Client: The target is an FtsK gamma domain-containing protein from Actinomycetes, possibly just one domain of it: MSARGDRDAFLTFFAQGLAAAATATREQMLALARVQEDLVEEVRASSLSSAHAVDLVGLAVANPSFTVRTVQAEFGLSYGRANTLVGQLVDLGLLQLVSPGTHPRRFTAPRVLQVLLAGSPTQRSV

The starting nanobody, numbered sequentially like the target, is: QVQLQESGGGLVQAGGSLRLSCAASGSSISNVRTGWYRQAPGKQREFVAISKGTRTVYAGSVKGRFTISRDNAKNTVYLQMNSLEPEDTAVYYCNVIAELLAYWGQGTQVTVSA

Predicted structure:
């Protein structure tokens, strides 16, 4: 057994681990895309008139936890209009308040959160 | 933990009706978002109907034919499916979102023959 053979075996093992991690990341991204498609279809089938309702779905996929101020800044809306938009998606059950009683209020899309948690079991132990 | 059990699927002729049931246990569904989804062979799972409080939303392909409802005393969600078409053939899944978690049933097969 040579030192070169041990290094080749180590590099092969490392490359296999990297490929497995890349595959898991791809599957998580596909799952998020499917959740986003479902959320967009649900928003479009609803009677919401806001031009930003679909945009808020995209924000929720990109930001697992966010505030009304996040929405306000991202879309250039008044606080009141951003708050109404968030509330409309909460009323449909697409968003939920994460931690009642804490400020600022934080919101999530539970289906997005679930994909992220299912794809990263070691994050739970940290 | 919420457990969901669908029932009421089966074989039906086009134009017929079926009523799907989704019995929930482990938590009340009275204040949570409930929904029905379906997946046909070789296709992506698609939204059918959602309900929260008094609000309901339907996919365009089923609007006017399908009705989502719930019976809080029985802790059960229903999907009444009328005027069924062969394109409605799929496995139908019940979904509940409670305490920030999405729960899914195992699905029930609906087959609509011409």
């Amino acid at each position: 057994m040579s030192a070169r053979g041990d290094r080749d075996a180590f590099l092969t093992f490392f490359a296999q681990g990297l490929a497995a991690a890349a595959t898991a990341t791809r599957e998580q991204m596909l799952a998020l895309a499917r959740v986003q498609e479902d959320l967009v279809e649900e928003v479009r089938a609803s009677s919401l008139s806001s031009a930003h309702a679909v945009d808020l779905v995209g924000l929720a996929v990109a930001n697992p936890s966010f505030t009304v101020r996040t929405v306000q800044a991202e879309f250039g809306l008044s606080y009141g209009r951003a708050n109404t938009l968030v509330g409309q998606l909460v009323d449909l059950g697409l968003l939920q308040l994460v931690s009642p009683g804490t400020h600022p209020r934080r919101f999530t899309a539970p289906r997005v959160l679930q994909v992220l948690l299912a794809g990263s079991p070691t994050q739970r132990s940290v | 933990q919420v457990q969901l059990q669908e029932s009421g699927g089966g074989l039906v002729q086009a134009g017929g009706s079926l009523r799907l049931s989704c019995a929930a246990s482990g938590s009340s569904i009275s204040n949570v978002r409930t929904g029905w989804y379906r997946q046909a062979p070789g296709k992506q799972r698609e939204f059918v109907a959602i309900s929260k409080g008094t609000r309901t939303v339907y996919a365009g392909s089923v609007k006017g034919r399908f009705t989502i409802s719930r019976d809080n005393a029985k802790n059960t969600v229903y999907l009444q499916m009328n005027s069924l078409e062969p394109e409605d053939t799929a496995v139908y899944y019940c979904n509940v979102i409670a305490e920030l978690l999405a729960y899914w049933g195992q699905g029930t097969q609906v087959t609509v023959s011409a």

Consultant: Every structure and binding change here is a computational prediction, not an observation.

Client: The first round pairs Y58W with A102P. The binder's Y58, in CDR2, grazes target A45, while A102, in CDR3, makes a backbone hydrogen bond to target Q114. How is binding affected?

Consultant: Very negatively, the prediction says, and no reliable complex emerges. Proline has no backbone NH and restricts loop shape, which might disrupt that bond, but the tryptophan could also be responsible.

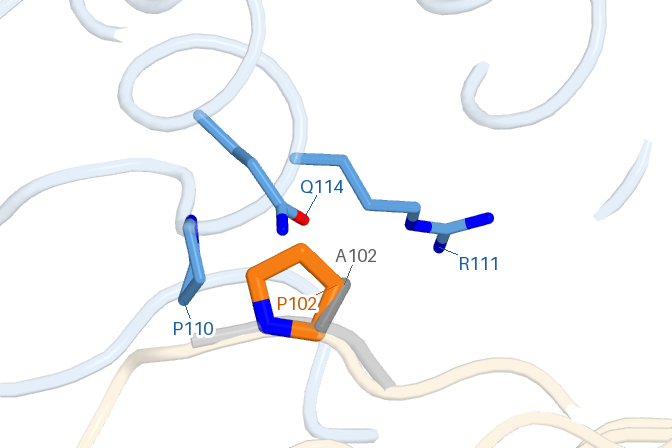
A102P overlaid on the baseline pose near target P110, R111 and Q114, with the old side chain gray, the new one orange and target residues blue. These views use one predicted model apiece and draw its polar contacts as dashes; the description keeps to bonds found in a majority of the models.

Client: Next come I97L and L100R, both in CDR3. I97 rests against target P110 and R111; L100 touches target Q96 and V98, with a backbone hydrogen bond to Q96. Is this variant a weaker or stronger partner?

Consultant: Much weaker, it appears, with no dependable predicted placement. Arginine puts a charge where leucine offered nonpolar contact, and I97L shifts a branch point, so either could spoil the fit.

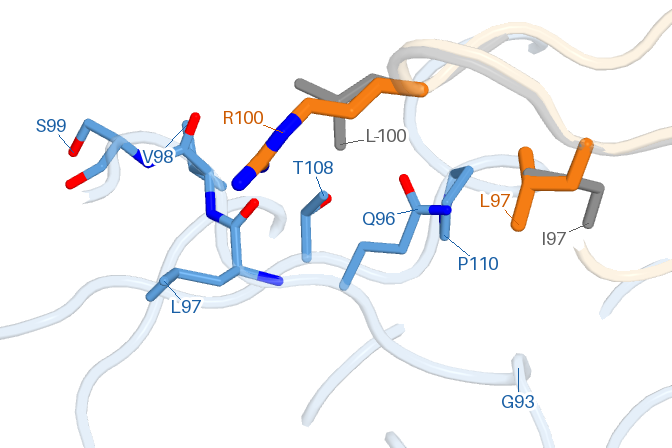
L100R and I97L overlaid on the baseline pose near target Q96, V98 and P110.

Client: In CDR2, V57 lies against target A45 and S46, and Y58 skims A45. Do V57F and Y58S together sacrifice binding strength?

Consultant: Yes, a great deal of predicted strength is sacrificed, and the docking is uncertain. Phenylalanine may be too bulky against that helix, though its effect can't be separated from the serine's.

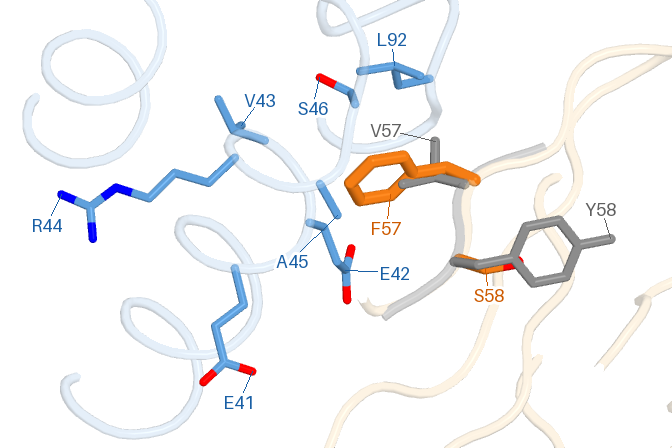
V57F and Y58S overlaid on the baseline pose near target E42, A45 and S46.

Client: Take L100A alone, at the leucine touching target Q96 and V98. Does binding go down?

Consultant: Yes, predicted binding falls sharply, leaving no trustworthy arrangement. Alanine can still make a backbone hydrogen bond, so the likely loss is the leucine's nonpolar reach.

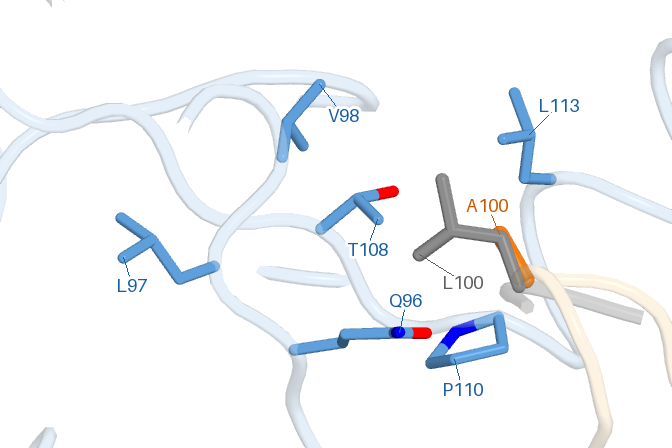
L100A near target Q96, V98 and T108.

Client: Now L100V changes that same leucine, and I50V shortens a CDR2 residue lying against target E42. What happens to binding?

Consultant: It is predicted to suffer badly, again without a credible complex. Each mutation removes a carbon, perhaps loosening the packing. That agrees with L100A, although I50V may contribute.

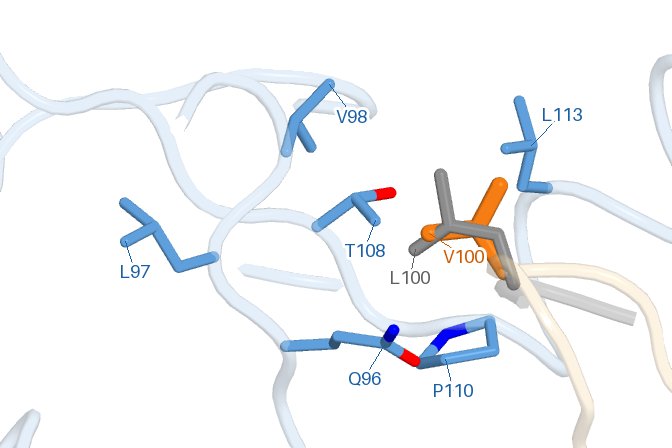
L100V near target Q96, V98 and T108.

Client: R33, in CDR1, forms a salt bridge with target E42 and touches G93, but sits near the like-charged target R111. With R33W, plus Y58W at the edge of target A45, is the binder weaker or stronger?

Consultant: Far weaker, by prediction, and it finds no convincing position. Tryptophan would relieve any repulsion but cannot form the salt bridge, which may matter more. Y58W clouds the attribution.

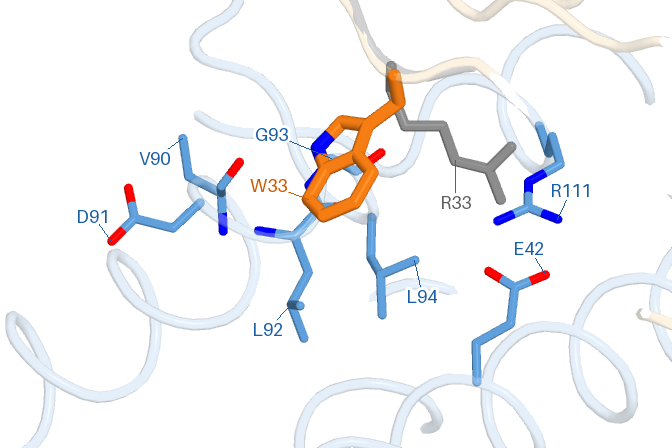
R33W overlaid on the baseline pose near target E42, G93 and R111.

Client: I97L returns beside target P110 and R111, now with A102F at the backbone link to target Q114. Does that cost strength?

Consultant: Yes, the predicted cost is heavy, and the binding mode is unresolved. A ring might crowd position 102, but I97L has now appeared in both this setback and an earlier one, so neither is singled out.

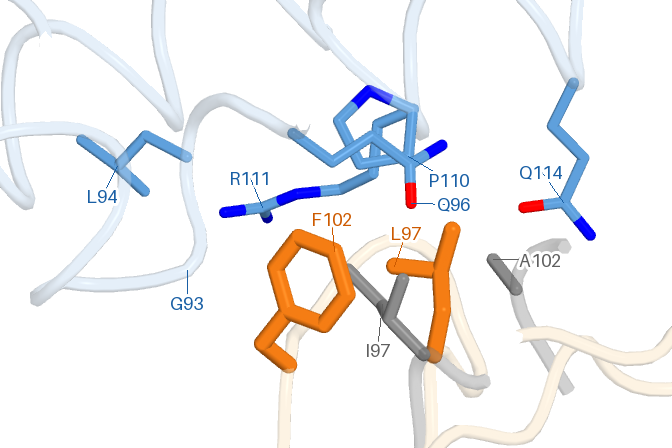
I97L and A102F near target P110, R111 and Q114.

Client: What about R55K, in CDR2 against target D91, with A102E, where the backbone bonds to target Q114? Does binding drop?

Consultant: No, predicted binding rises instead. K55 keeps the D91 contact, while E102 packs against target R111 and Q114 and forms a salt bridge with R111. That charge pairing is a plausible cause, though the mutations aren't separated. Both go into the baseline.

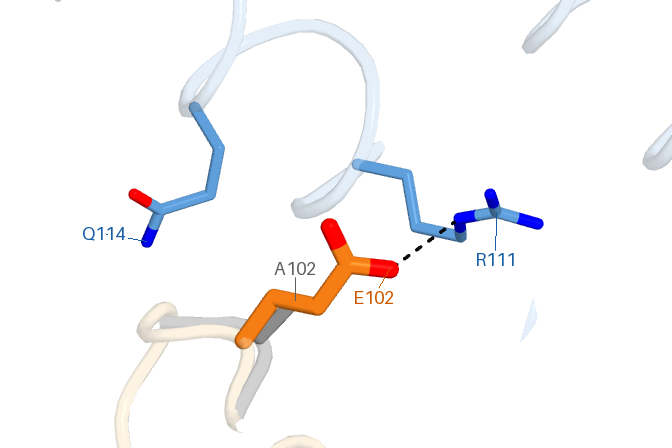
A102E beside target R111 and Q114.

Client: On that baseline, I97W replaces the residue against target P110 and R111, and L101Y one that only brushes target Q114. How does binding respond?

Consultant: Very negatively, in the model. W97 touches target G93, L94 and P110 but leaves R111, and Y101 takes up contact with Q114 as E102 loses its packing there. The binder's R33 and Q44 gain hydrogen bonds to target G93 and R34, respectively. Those gains don't explain the decline; perhaps the bulky rings strain CDR3.

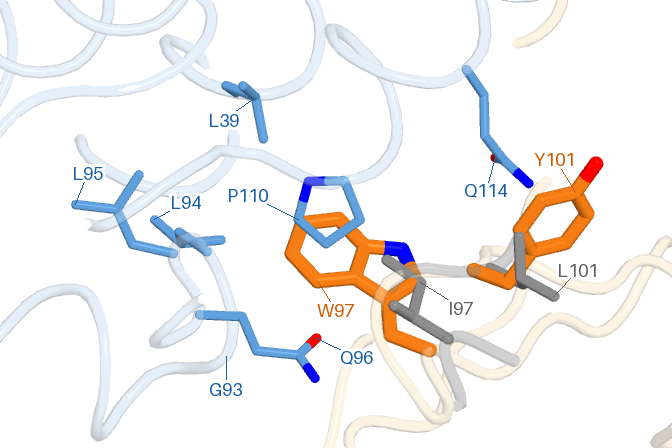
I97W and L101Y near target G93, L94, P110 and Q114.

Client: V57S alone alters the valine against target A45 and S46. Weaker partner or stronger?

Consultant: Much weaker, the prediction suggests. Serine keeps A45 but loses S46. Together with the phenylalanine variant, this hints that the spot suits a compact nonpolar side chain.

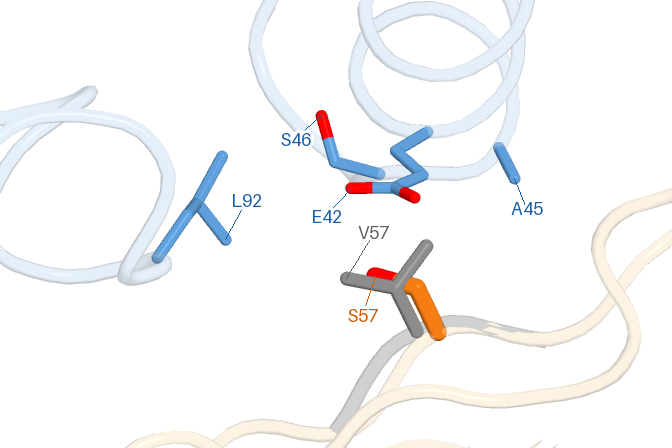
V57S near target A45 and S46.

Client: K55 touches target D91, and E102 packs against target R111 and Q114, salt-bridging to R111. Do K55F and E102D give up strength?

Consultant: Yes, a lot of predicted strength. F55 still touches D91, but without a complementary charge. The shorter D102 keeps the salt bridge and Q114 contact, yet no longer packs against R111. Neither does the binder's I97, though its N95 gains a hydrogen bond there. Lost charge and looser packing could both matter.

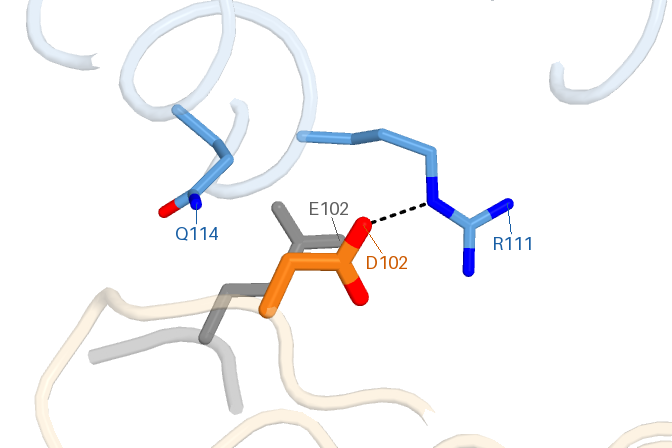
E102D beside target R111 and Q114.

Client: R33F by itself replaces the arginine that pairs with target E42 and touches G93. Does binding fall?

Consultant: Yes, steeply in the prediction, with no reliable docking. Both aromatic replacements have fared poorly, and this one is isolated, so the salt bridge probably outweighs any repulsion from target R111.

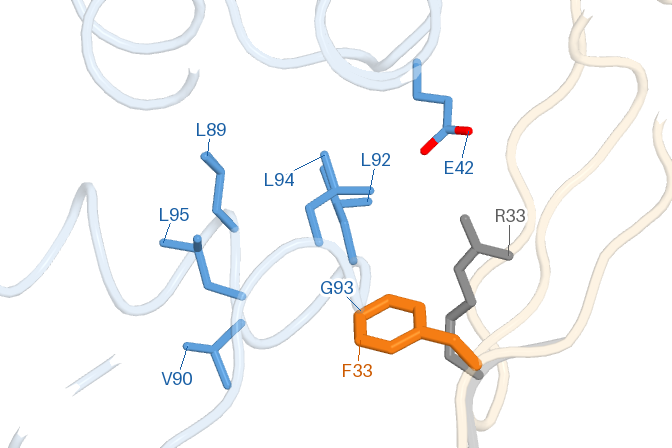
R33F overlaid on the baseline pose near target E42, L92 and G93.

Client: Suppose E102D, at the contact with target R111 and Q114, comes with Y58D, at the fringe of target A45. What is the effect on binding?

Consultant: Negative, as modelled, though milder than with K55F. D58 still just grazes A45. D102 again keeps the salt bridge without packing against R111, which the binder's W104 now touches. Glutamate's extra length may help, but aspartate is never tried alone.

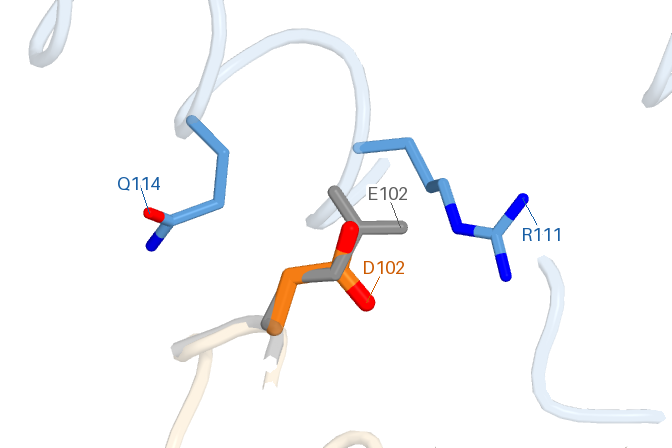
E102D next to target R111 and Q114.

Client: I50L reshapes the residue lying against target E42. Is that a weaker or stronger partner?

Consultant: Stronger, the model indicates, so I50L joins the baseline. L50 still touches E42. The binder's L101 now packs against target Q114, and E102 trades its packing there for a backbone hydrogen bond. Meanwhile Y37 loses its hydrogen bond to target R111, and K52 its bond to the target V90 backbone. These mixed changes don't clearly explain the gain; leucine's shape may simply seat the binder better.

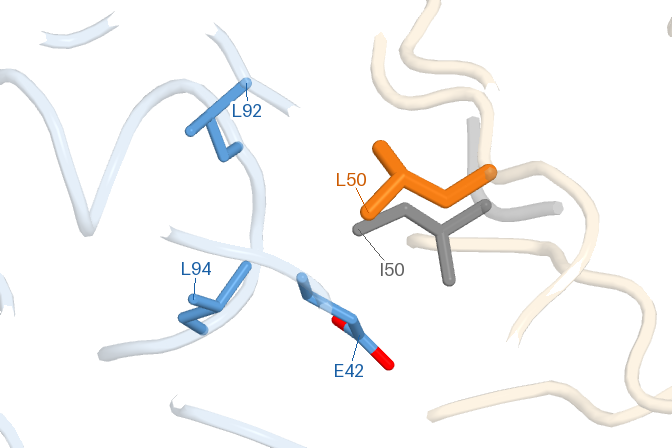
I50L near target E42, L92 and L94.

Client: K52, in CDR2, now rests against target L92 and G93. Does K52R sacrifice strength?

Consultant: Yes, predicted strength declines. R52 keeps L92 but loses G93, and the binder's L101 lets go of target Q114, although Y37 regains its bond to target R111. The charge is unchanged, so arginine's broader tip may fit less well.

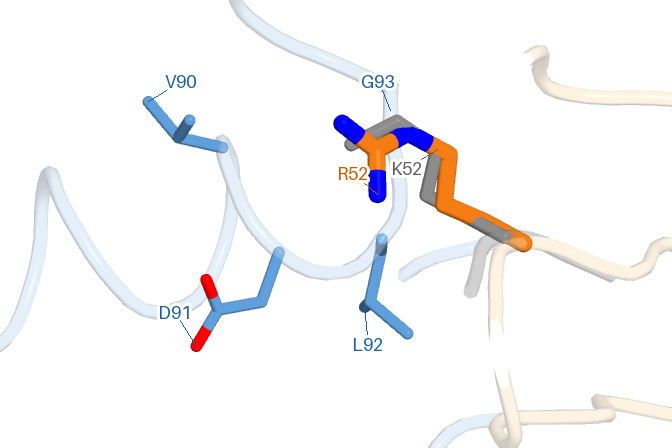
K52R near target L92 and G93.

Client: With K52R at that L92 and G93 contact, plus Y58G where tyrosine skims target A45, does binding go down?

Consultant: Yes, it is predicted to fall. The K52R contact changes recur, G58 stays marginal, and the binder's F47 loses target A45. Since K52R alone also weakens the prediction, glycine needn't be the cause.

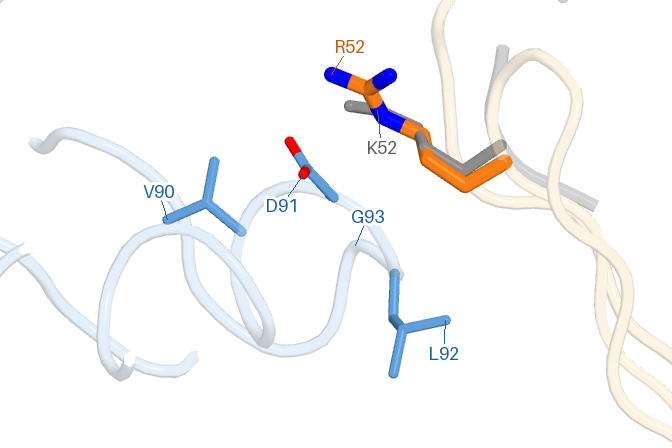
K52R beside target V90, D91, L92 and G93.

Client: Now K52R, again at target L92 and G93, comes with L100M, whose leucine currently touches target Q96. How is binding affected?

Consultant: It isn't, really, according to the prediction, and the baseline stays. M100 keeps Q96, while R52 touches target D91, L92 and G93. Methionine is long and nonpolar, so it may substitute for leucine where shorter or charged residues seemingly can't, perhaps even offsetting K52R.

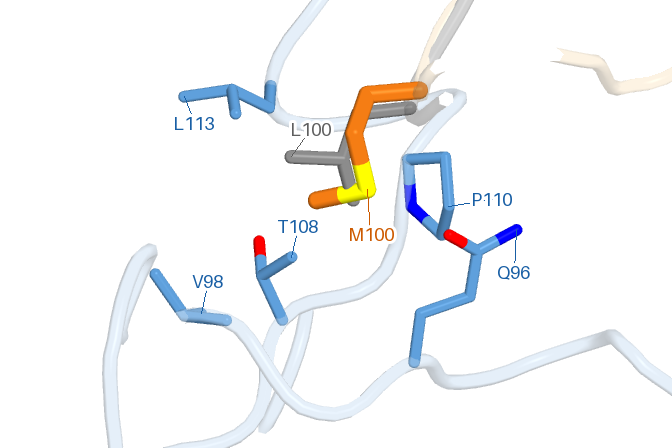
L100M near target Q96, V98 and T108.

Client: Which design is best overall?

Consultant: The one carrying I50L, R55K and A102E. It is predicted to bind far better than the start, with moderate confidence in its interface: QVQLQESGGGLVQAGGSLRLSCAASGSSISNVRTGWYRQAPGKQREFVALSKGTKTVYAGSVKGRFTISRDNAKNTVYLQMNSLEPEDTAVYYCNVIAELLEYWGQGTQVTVSA

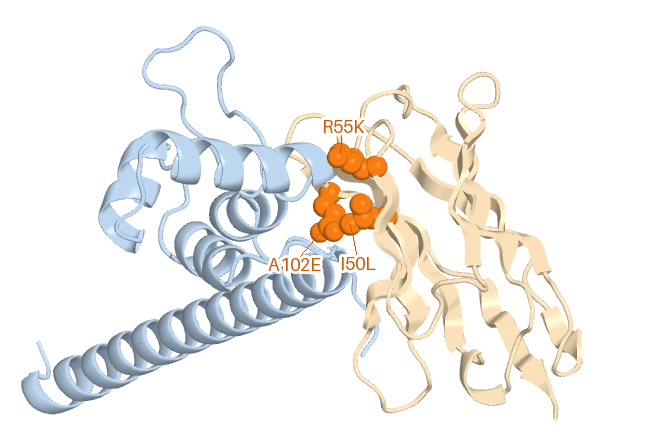
The final complex, with the target pale blue, the binder pale orange and side chains differing from the start as orange spheres.

Client: What does this target want from a binder?

Consultant: The predictions favor complementary charges: binder R33 against target E42, and glutamate at binder 102 against target R111. They favor well-fitted nonpolar side chains too: leucine at 50 against target E42, valine at 57 against A45 and S46, and leucine or possibly methionine at 100 against Q96. Isoleucine at 97, against target P110 and R111, is worth keeping, though it only changes alongside other mutations.

Lysines at binder 52 and 55 suit the target's D91 to G93 stretch. The framework also contributes in the model, with Y37 hydrogen-bonding to target E42, R45 pairing with D38, and F47 lying along E41, E42 and A45, but none is varied.

The predictions argue against an aromatic at 33, serine at 57, alanine at 100 and arginine alone at 52. Less certainly, they disfavor bulky rings at 57, 97 or 102, and aspartate or proline at 102. Extra contacts alone don't ensure better predicted binding; charge and shape appear to count for more.